# Minibinder edits against a Tumebacillus sigma70 factor

Target, RNA polymerase sigma70 factor from Tumebacillus: MQESTSQEGIRLLFDEFSNDIYRYALFTLHDEAEAKDVVQEVFFRAFKQWENFRGESSYKTWLLSIARNYMYDLMRRRKTREKYLDHVPAPSVSTPNDFAEDMIVLRESLAQLKDSYRQVILLRHLEDLPVNEVADILGWTEGKVRTTLHRALKRLRELMEERG

Starting binder, 80 residues: DDDDDDDDDDRRRRKYRQRLRVLARLMVARFGEPAYRRLRSFDGSIEDFLVEMMGRRAFERFRRSILNHDDDDDDDDDDD

This is the structural model for those sequences.
Amino acid sequence: MQESTSQEGIRLLFDEFSNDIYRYALFTLHDEAEAKDVVQEVFFRAFKQWENFRGESSYKTWLLSIARNYMYDLMRRRKTREKYLDHVPAPSVSTPNDFAEDMIVLRESLAQLKDSYRQVILLRHLEDLPVNEVADILGWTEGKVRTTLHRALKRLRELMEERG
Amino acid sequence: DDDDDDDDDDRRRRKYRQRLRVLARLMVARFGEPAYRRLRSFDGSIEDFLVEMMGRRAFERFRRSILNHDDDDDDDDDDD
């Protein structure tokens, strides 16, 4: 009964949230293969920690917290290794409309933000978490979330204006 | 007495639209290719797109936040 409950619970969470985790990882790491690895690891850790989850946050917020912790381990390990074999040049893309080009600019502009700015934007607007849950993941007060988000969006706008 | 206001209004409208463009790009990133295709076939304003993607209440809250902070635009804030 307990084993069957954990397996069914994780399967449902994967079906519902795996794309959300992948998207968050991709915009954080800028590497598709590593983002897929994050998805796998998050759900393995969620399975192992199933009995520790007490429902103090949503399942989505819990999974994103696991994802963030794991990704920061990956980023520390990447800083200690040569990564030029994994680096991908910015695509020179001929696109049929300005909006597709703007999406490329968004991805590149997010990569230029300092980490705290990028993370608060991703959690609040990409993952659509309420301010209190963003605060829980980041270890901030709600006031700091609101102030930092305002500054981060201002900086993102400025970075996008520099392309013109 | 209101000659200088025209230039400030144009600048404020430009910054407002740029912030809406940022939010729209975030909505396309949130919802992915289906949102991109919907925007491409959608013949309304960027505001109409944002209302469809995030809902009326969420968009109005964001819009009010932008308008309230425009009085403090270009101020140098501390990162501390």

The site was largely helical, with hydrophobic target residues such as F27, F99, L106, I121 and L156 among charged ones such as D102, D128 and R157. Binder helix 1 lay across it, with helix 2 beside the target's F99. All structures and binding changes here came from a prediction model, and none was measured in the lab. Each mutant was built on the working design, the best binder up to that point, and compared with it.

## Around the target's F99 and D102

The first mutant changed R to K at position 21 and L to E at position 39, and it was far less likely to bind, by the model. Neither original residue had a steady hold on the target, yet the mutant could not be placed reliably. A charge in place of leucine may have disturbed the binder's own packing, though the contacts gave no answer.

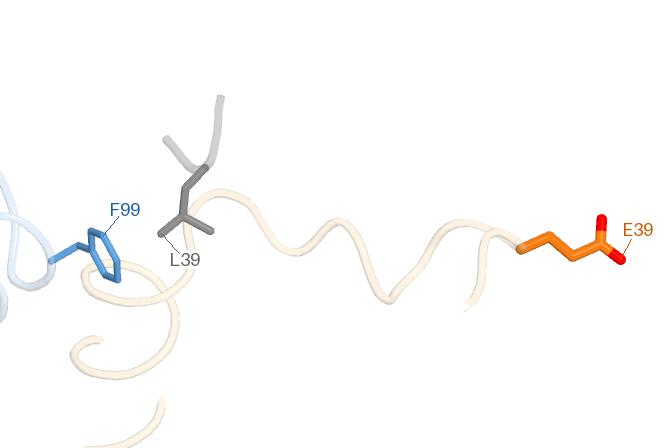
L to E at position 39, overlaid on the working design's pose near target F99, with the old side chain gray, the new one orange and target residues blue. Throughout, dashed lines are the polar contacts of just the one model drawn; some don't hold up in repeat predictions, and the text doesn't count them.

With R to M at position 25 and D to N at position 78, predicted affinity increased. Binder M25 gave up arginine's salt bridge to target D102 but still lay against D102 and M160, and binder Y36 gained a hydrogen bond to D102. N78 lost the tail's hydrogen bond and salt bridge to target R151. A nonpolar chain plausibly suited the spot beside M160, although neither edit was tested alone. Both entered the working design.

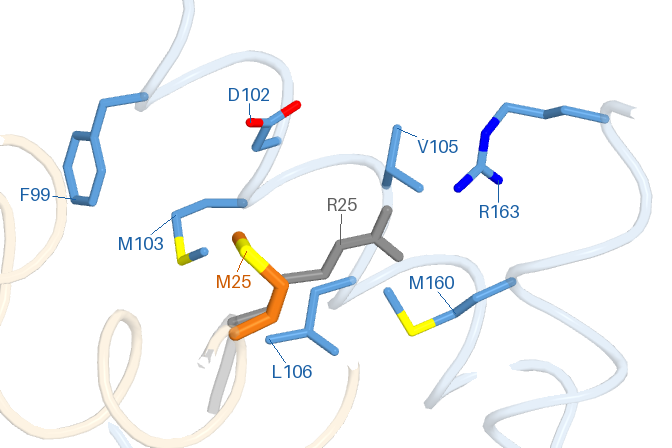
R to M at position 25, among target residues including D102, L106 and M160.

Changing E to D at position 33 and R to K at position 61 made predicted binding much weaker, and the binder's placement became uncertain. Binder E33 had rested on target F99, while R61 had sat near the like-charged target R124. Both edits preserved charge, so side-chain length or shape may have mattered.

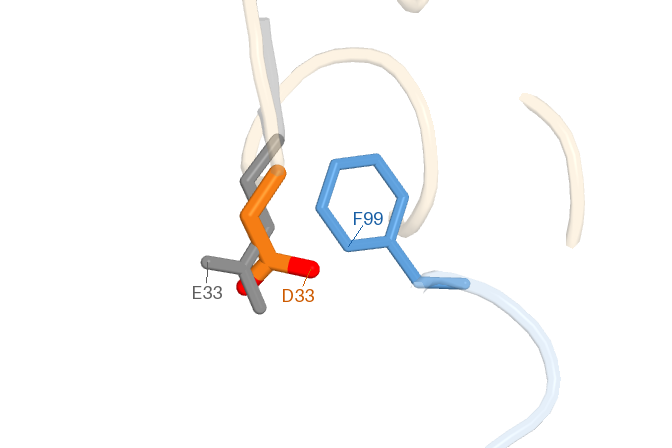
E to D at position 33, beside target F99.

The mutant with M to L at position 27 and Y to D at position 36 scored far below the working design, without a dependable binding mode. Binder M27 had only grazed target H125, whereas Y36 had covered target D98, F99 and D102 and hydrogen-bonded to D102. Replacing that ring with an acid beside two target acids was the likelier cause.

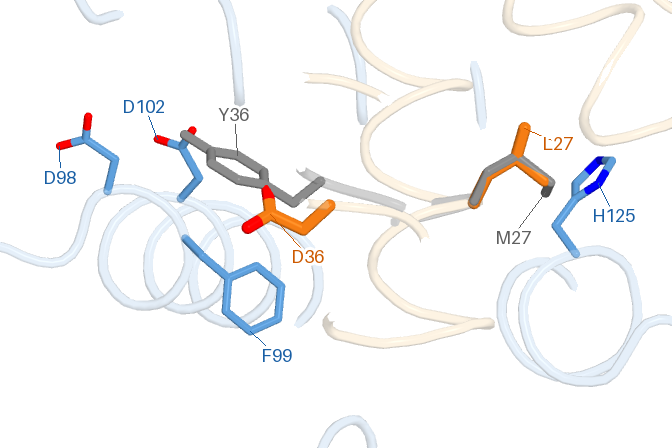
Y to D at position 36 and M to L at position 27, overlaid on the working design's pose with target D98, F99, D102 and H125.

## Around the target's H125 and D98

Predicted affinity decreased sharply with Q to F at position 18 and L to H at position 26, and the model found no convincing complex. Binder Q18 had lain against target R157 and E161, and L26 had nestled among target L106, I121 and H125. A polar histidine probably suited that mostly greasy pocket poorly, and phenylalanine may also have been out of place between charged residues.

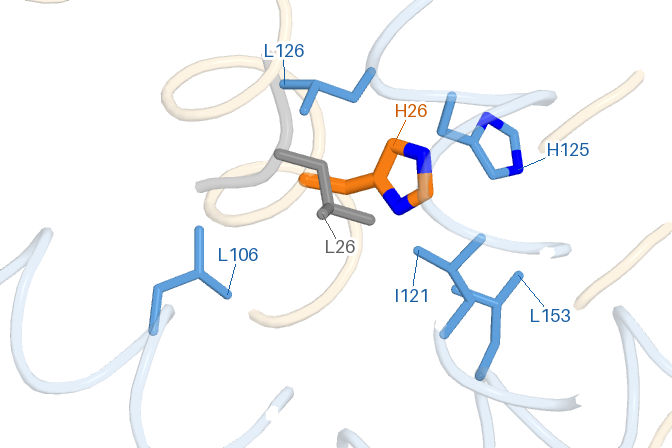
L to H at position 26, overlaid on the working design's pose among target L106, I121, H125, L126 and L153.

A mutant carrying L to V at position 26 and A to H at position 29 was also predicted to bind far more weakly, with no trustworthy placement. Valine kept position 26 hydrophobic but may have been too short for the pocket. Binder A29 had sat directly against target F27, where a histidine ring could have been crowded.

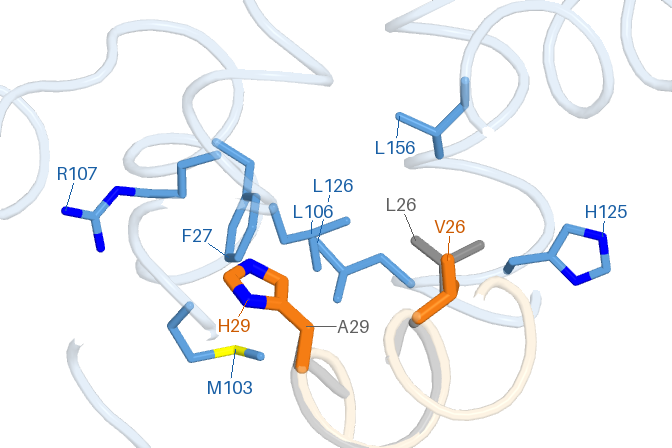
A to H at position 29 and L to V at position 26, overlaid on the working design's pose near target F27, L106 and H125.

Predicted binding was weaker after L to T at position 23 and R to M at position 40. The shorter binder T23 lost leucine's contact with target H125, and the neutral M40 lost arginine's salt bridge to target D98. Binder V22 also slipped away from target M160. Any of these losses could have contributed.

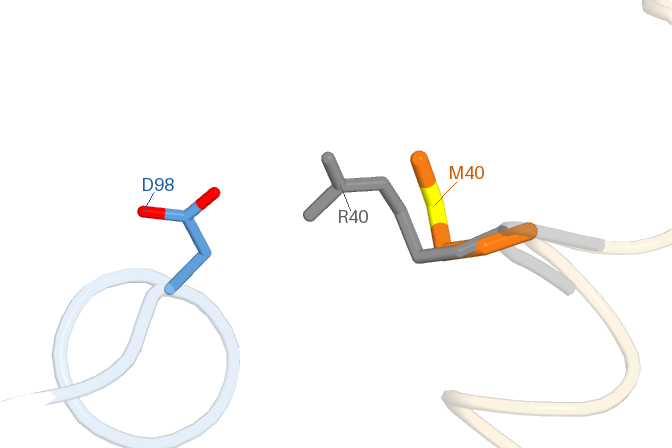
R to M at position 40, beside target D98.

## The R157 helix and the neighbouring histidines

The next mutant, R to Y at position 19 with E to R at position 52, scored above the working design. Binder R19 had pressed a positive charge against target R157. Tyrosine removed that repulsion and spread over target L153, K154 and R157, whose long side chains offer a ring some nonpolar surface. Binder Q18 also gained a hydrogen bond to R157. Position 52 had no stable target contact before or after, so tyrosine was the more plausible source of the gain. Both edits were carried forward.

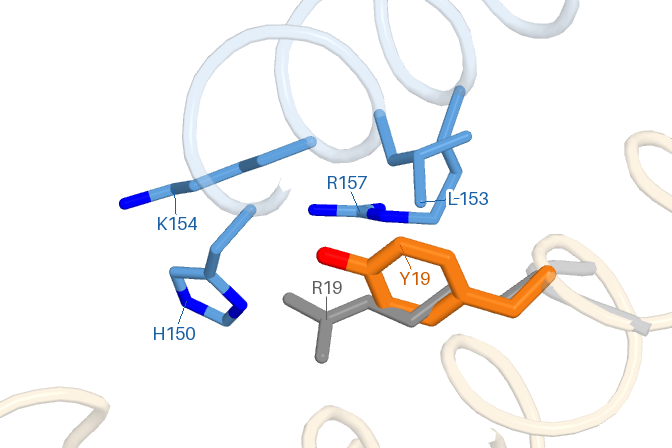
R to Y at position 19, with target H150, L153, K154 and R157.

L to K at position 23 with V to I at position 28 left predicted affinity about level. Binder K23 traded nonpolar contact with target H125 for a hydrogen bond, and I28 met target F99 and M103 just as valine had. Both looked like even exchanges, and neither was kept.

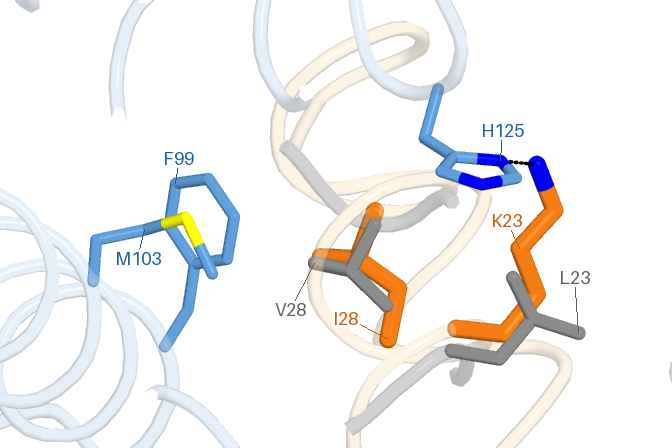
V to I at position 28 and L to K at position 23, with target F99, M103 and H125.

Pairing L to K at position 23 with H to L at position 69 gave a mutant about as likely to bind as the working design, by the model. Binder K23 again hydrogen-bonded to target H125, suggesting that a long side chain could serve here whether polar or not. L69, in a binder loop, picked up target H150 without evident benefit. The working design stood.

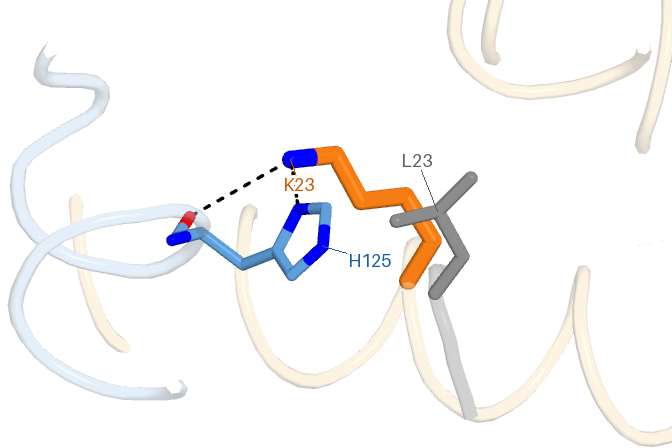
L to K at position 23, beside target H125.

Predicted binding hardly moved with N to R at position 68 and H to L at position 69, and these were also left out. Neither loop position held onto the target before or after, so L69's contact with target H150 had not recurred. The loop appeared peripheral.

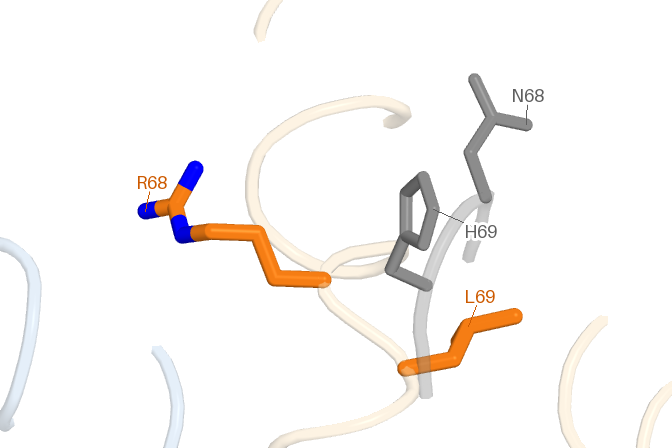
H to L at position 69 and N to R at position 68, with no target residue close enough to draw.

## The R157 and F99 flanks

With K to E at position 15 and Y to M at position 36, the binder was predicted to bind more weakly. Binder E15 turned a repulsion with target R157 into a salt bridge. M36, however, touched only target F99, losing tyrosine's contacts with D98 and D102, including the hydrogen bond. That loss may have outweighed the new charge pair.

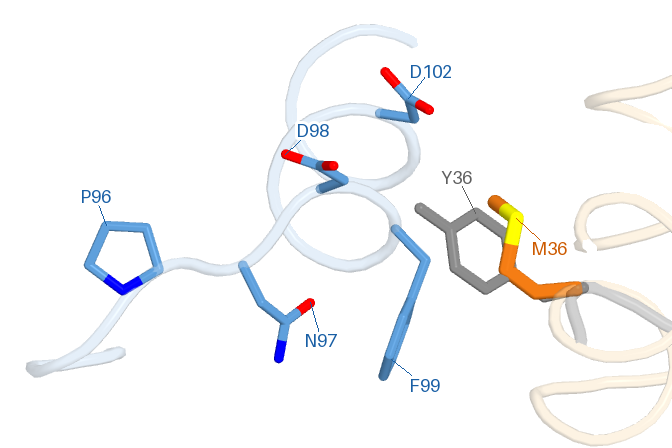
Y to M at position 36, near target D98, F99 and D102.

V to K at position 22 and E to A at position 33 produced a large decrease in predicted affinity and left the complex poorly defined. Binder V22 had fitted against target L156 and R157, where lysine would put a long, positive chain beside a leucine and an arginine. Alanine also removed most of the side chain that had reached target F99.

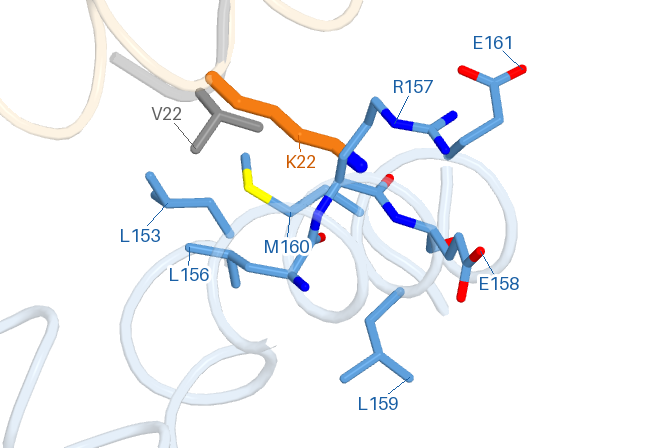
V to K at position 22, overlaid on the working design's pose near target L153, L156, R157 and M160.

The mutant with E to M at position 33 and R to E at position 40 scored below the working design. Binder M33 preserved the contact with target F99. R40 had no persistent target contact in this working design, but E40 brought a negative charge close to target D98, a plausible source of the decline.

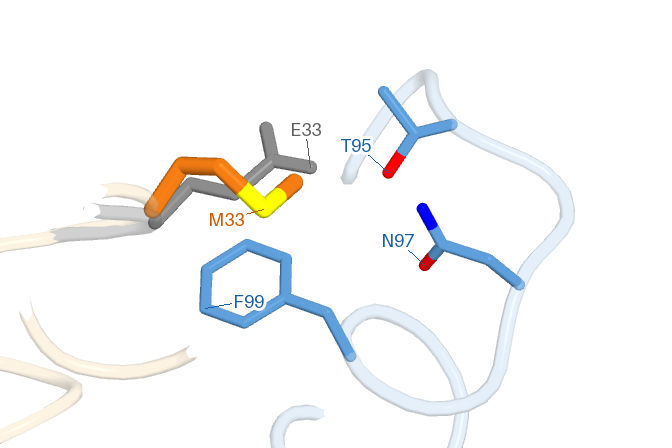
E to M at position 33, near target T95, N97 and F99.

Changing K to P at position 15 and E to D at position 33 made the binder less likely to bind, by the model. Binder P15 only brushed target R157, and Q18 lost its hydrogen bond to that residue, perhaps because proline disturbed helix 1. The shorter D33 no longer reached target F99.

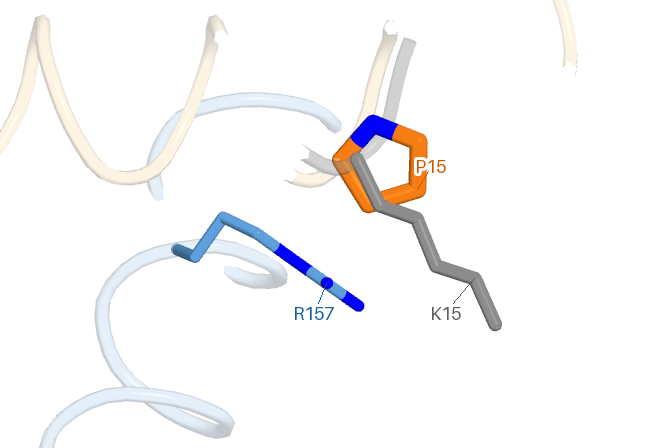
K to P at position 15, beside target R157.

Predicted binding was far weaker with K to A at position 15 and Y to V at position 19. Binder A15 still touched target R157 and added E161, while V19 met target L156 and R157 but lost L153 and K154. Binder Q18 lost its hydrogen bonds to target R157 and E161, and M25 left target M160. The smaller side chains seemed to change how helix 1 was seated, though their separate effects were unknown.

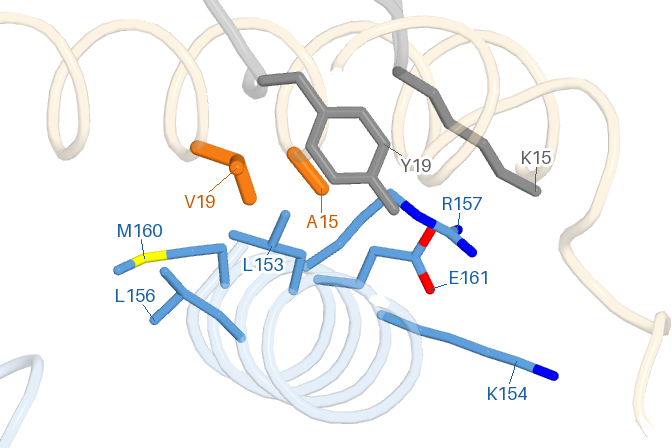
Y to V at position 19 and K to A at position 15, with target L153, K154, L156, R157, M160 and E161.

## The interface as a whole

The best design carried R to Y at position 19, R to M at 25, E to R at 52 and D to N at 78. It scored far above the start, with a confidently predicted interface.

Its sequence: DDDDDDDDDDRRRRKYRQYLRVLAMLMVARFGEPAYRRLRSFDGSIEDFLVRMMGRRAFERFRRSILNHDDDDDDDDNDD

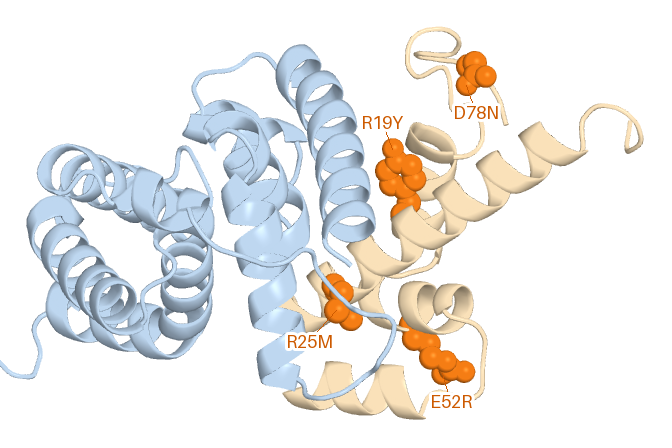
The whole final complex, with the target pale blue, the binder pale orange and the side chains that differ from the start as orange spheres.

Because edits came in pairs, preferences at single positions remained inferences. The predictions favored a hydrophobic face on binder helix 1: V22 against target L156, methionine at 25 beside M160, leucine at 26 among L106, I121 and H125, valine or isoleucine at 28 on F99 and M103, and a small A29 against F27. Binder position 23 accepted leucine or lysine beside target H125.

Around that face, they favored tyrosines that covered several residues at once: binder Y19 over target L153, K154 and R157, and Y36 over D98, F99 and D102. The polar links were binder Q18 to target R157 and E161, Y36 to D102, and the unedited R30 to D128 and R23. Binder E33 was best retained against target F99, as was K15 despite its like charge beside target R157.

The predictions argued against acids at binder positions 36 and 40, positive charge at 19, 22 and 25, histidine at 26 or 29, proline at 15, and shorter side chains at 19, 23, 26 and 33. Edits to the binder's loop at 68 and 69 offered no predicted gain.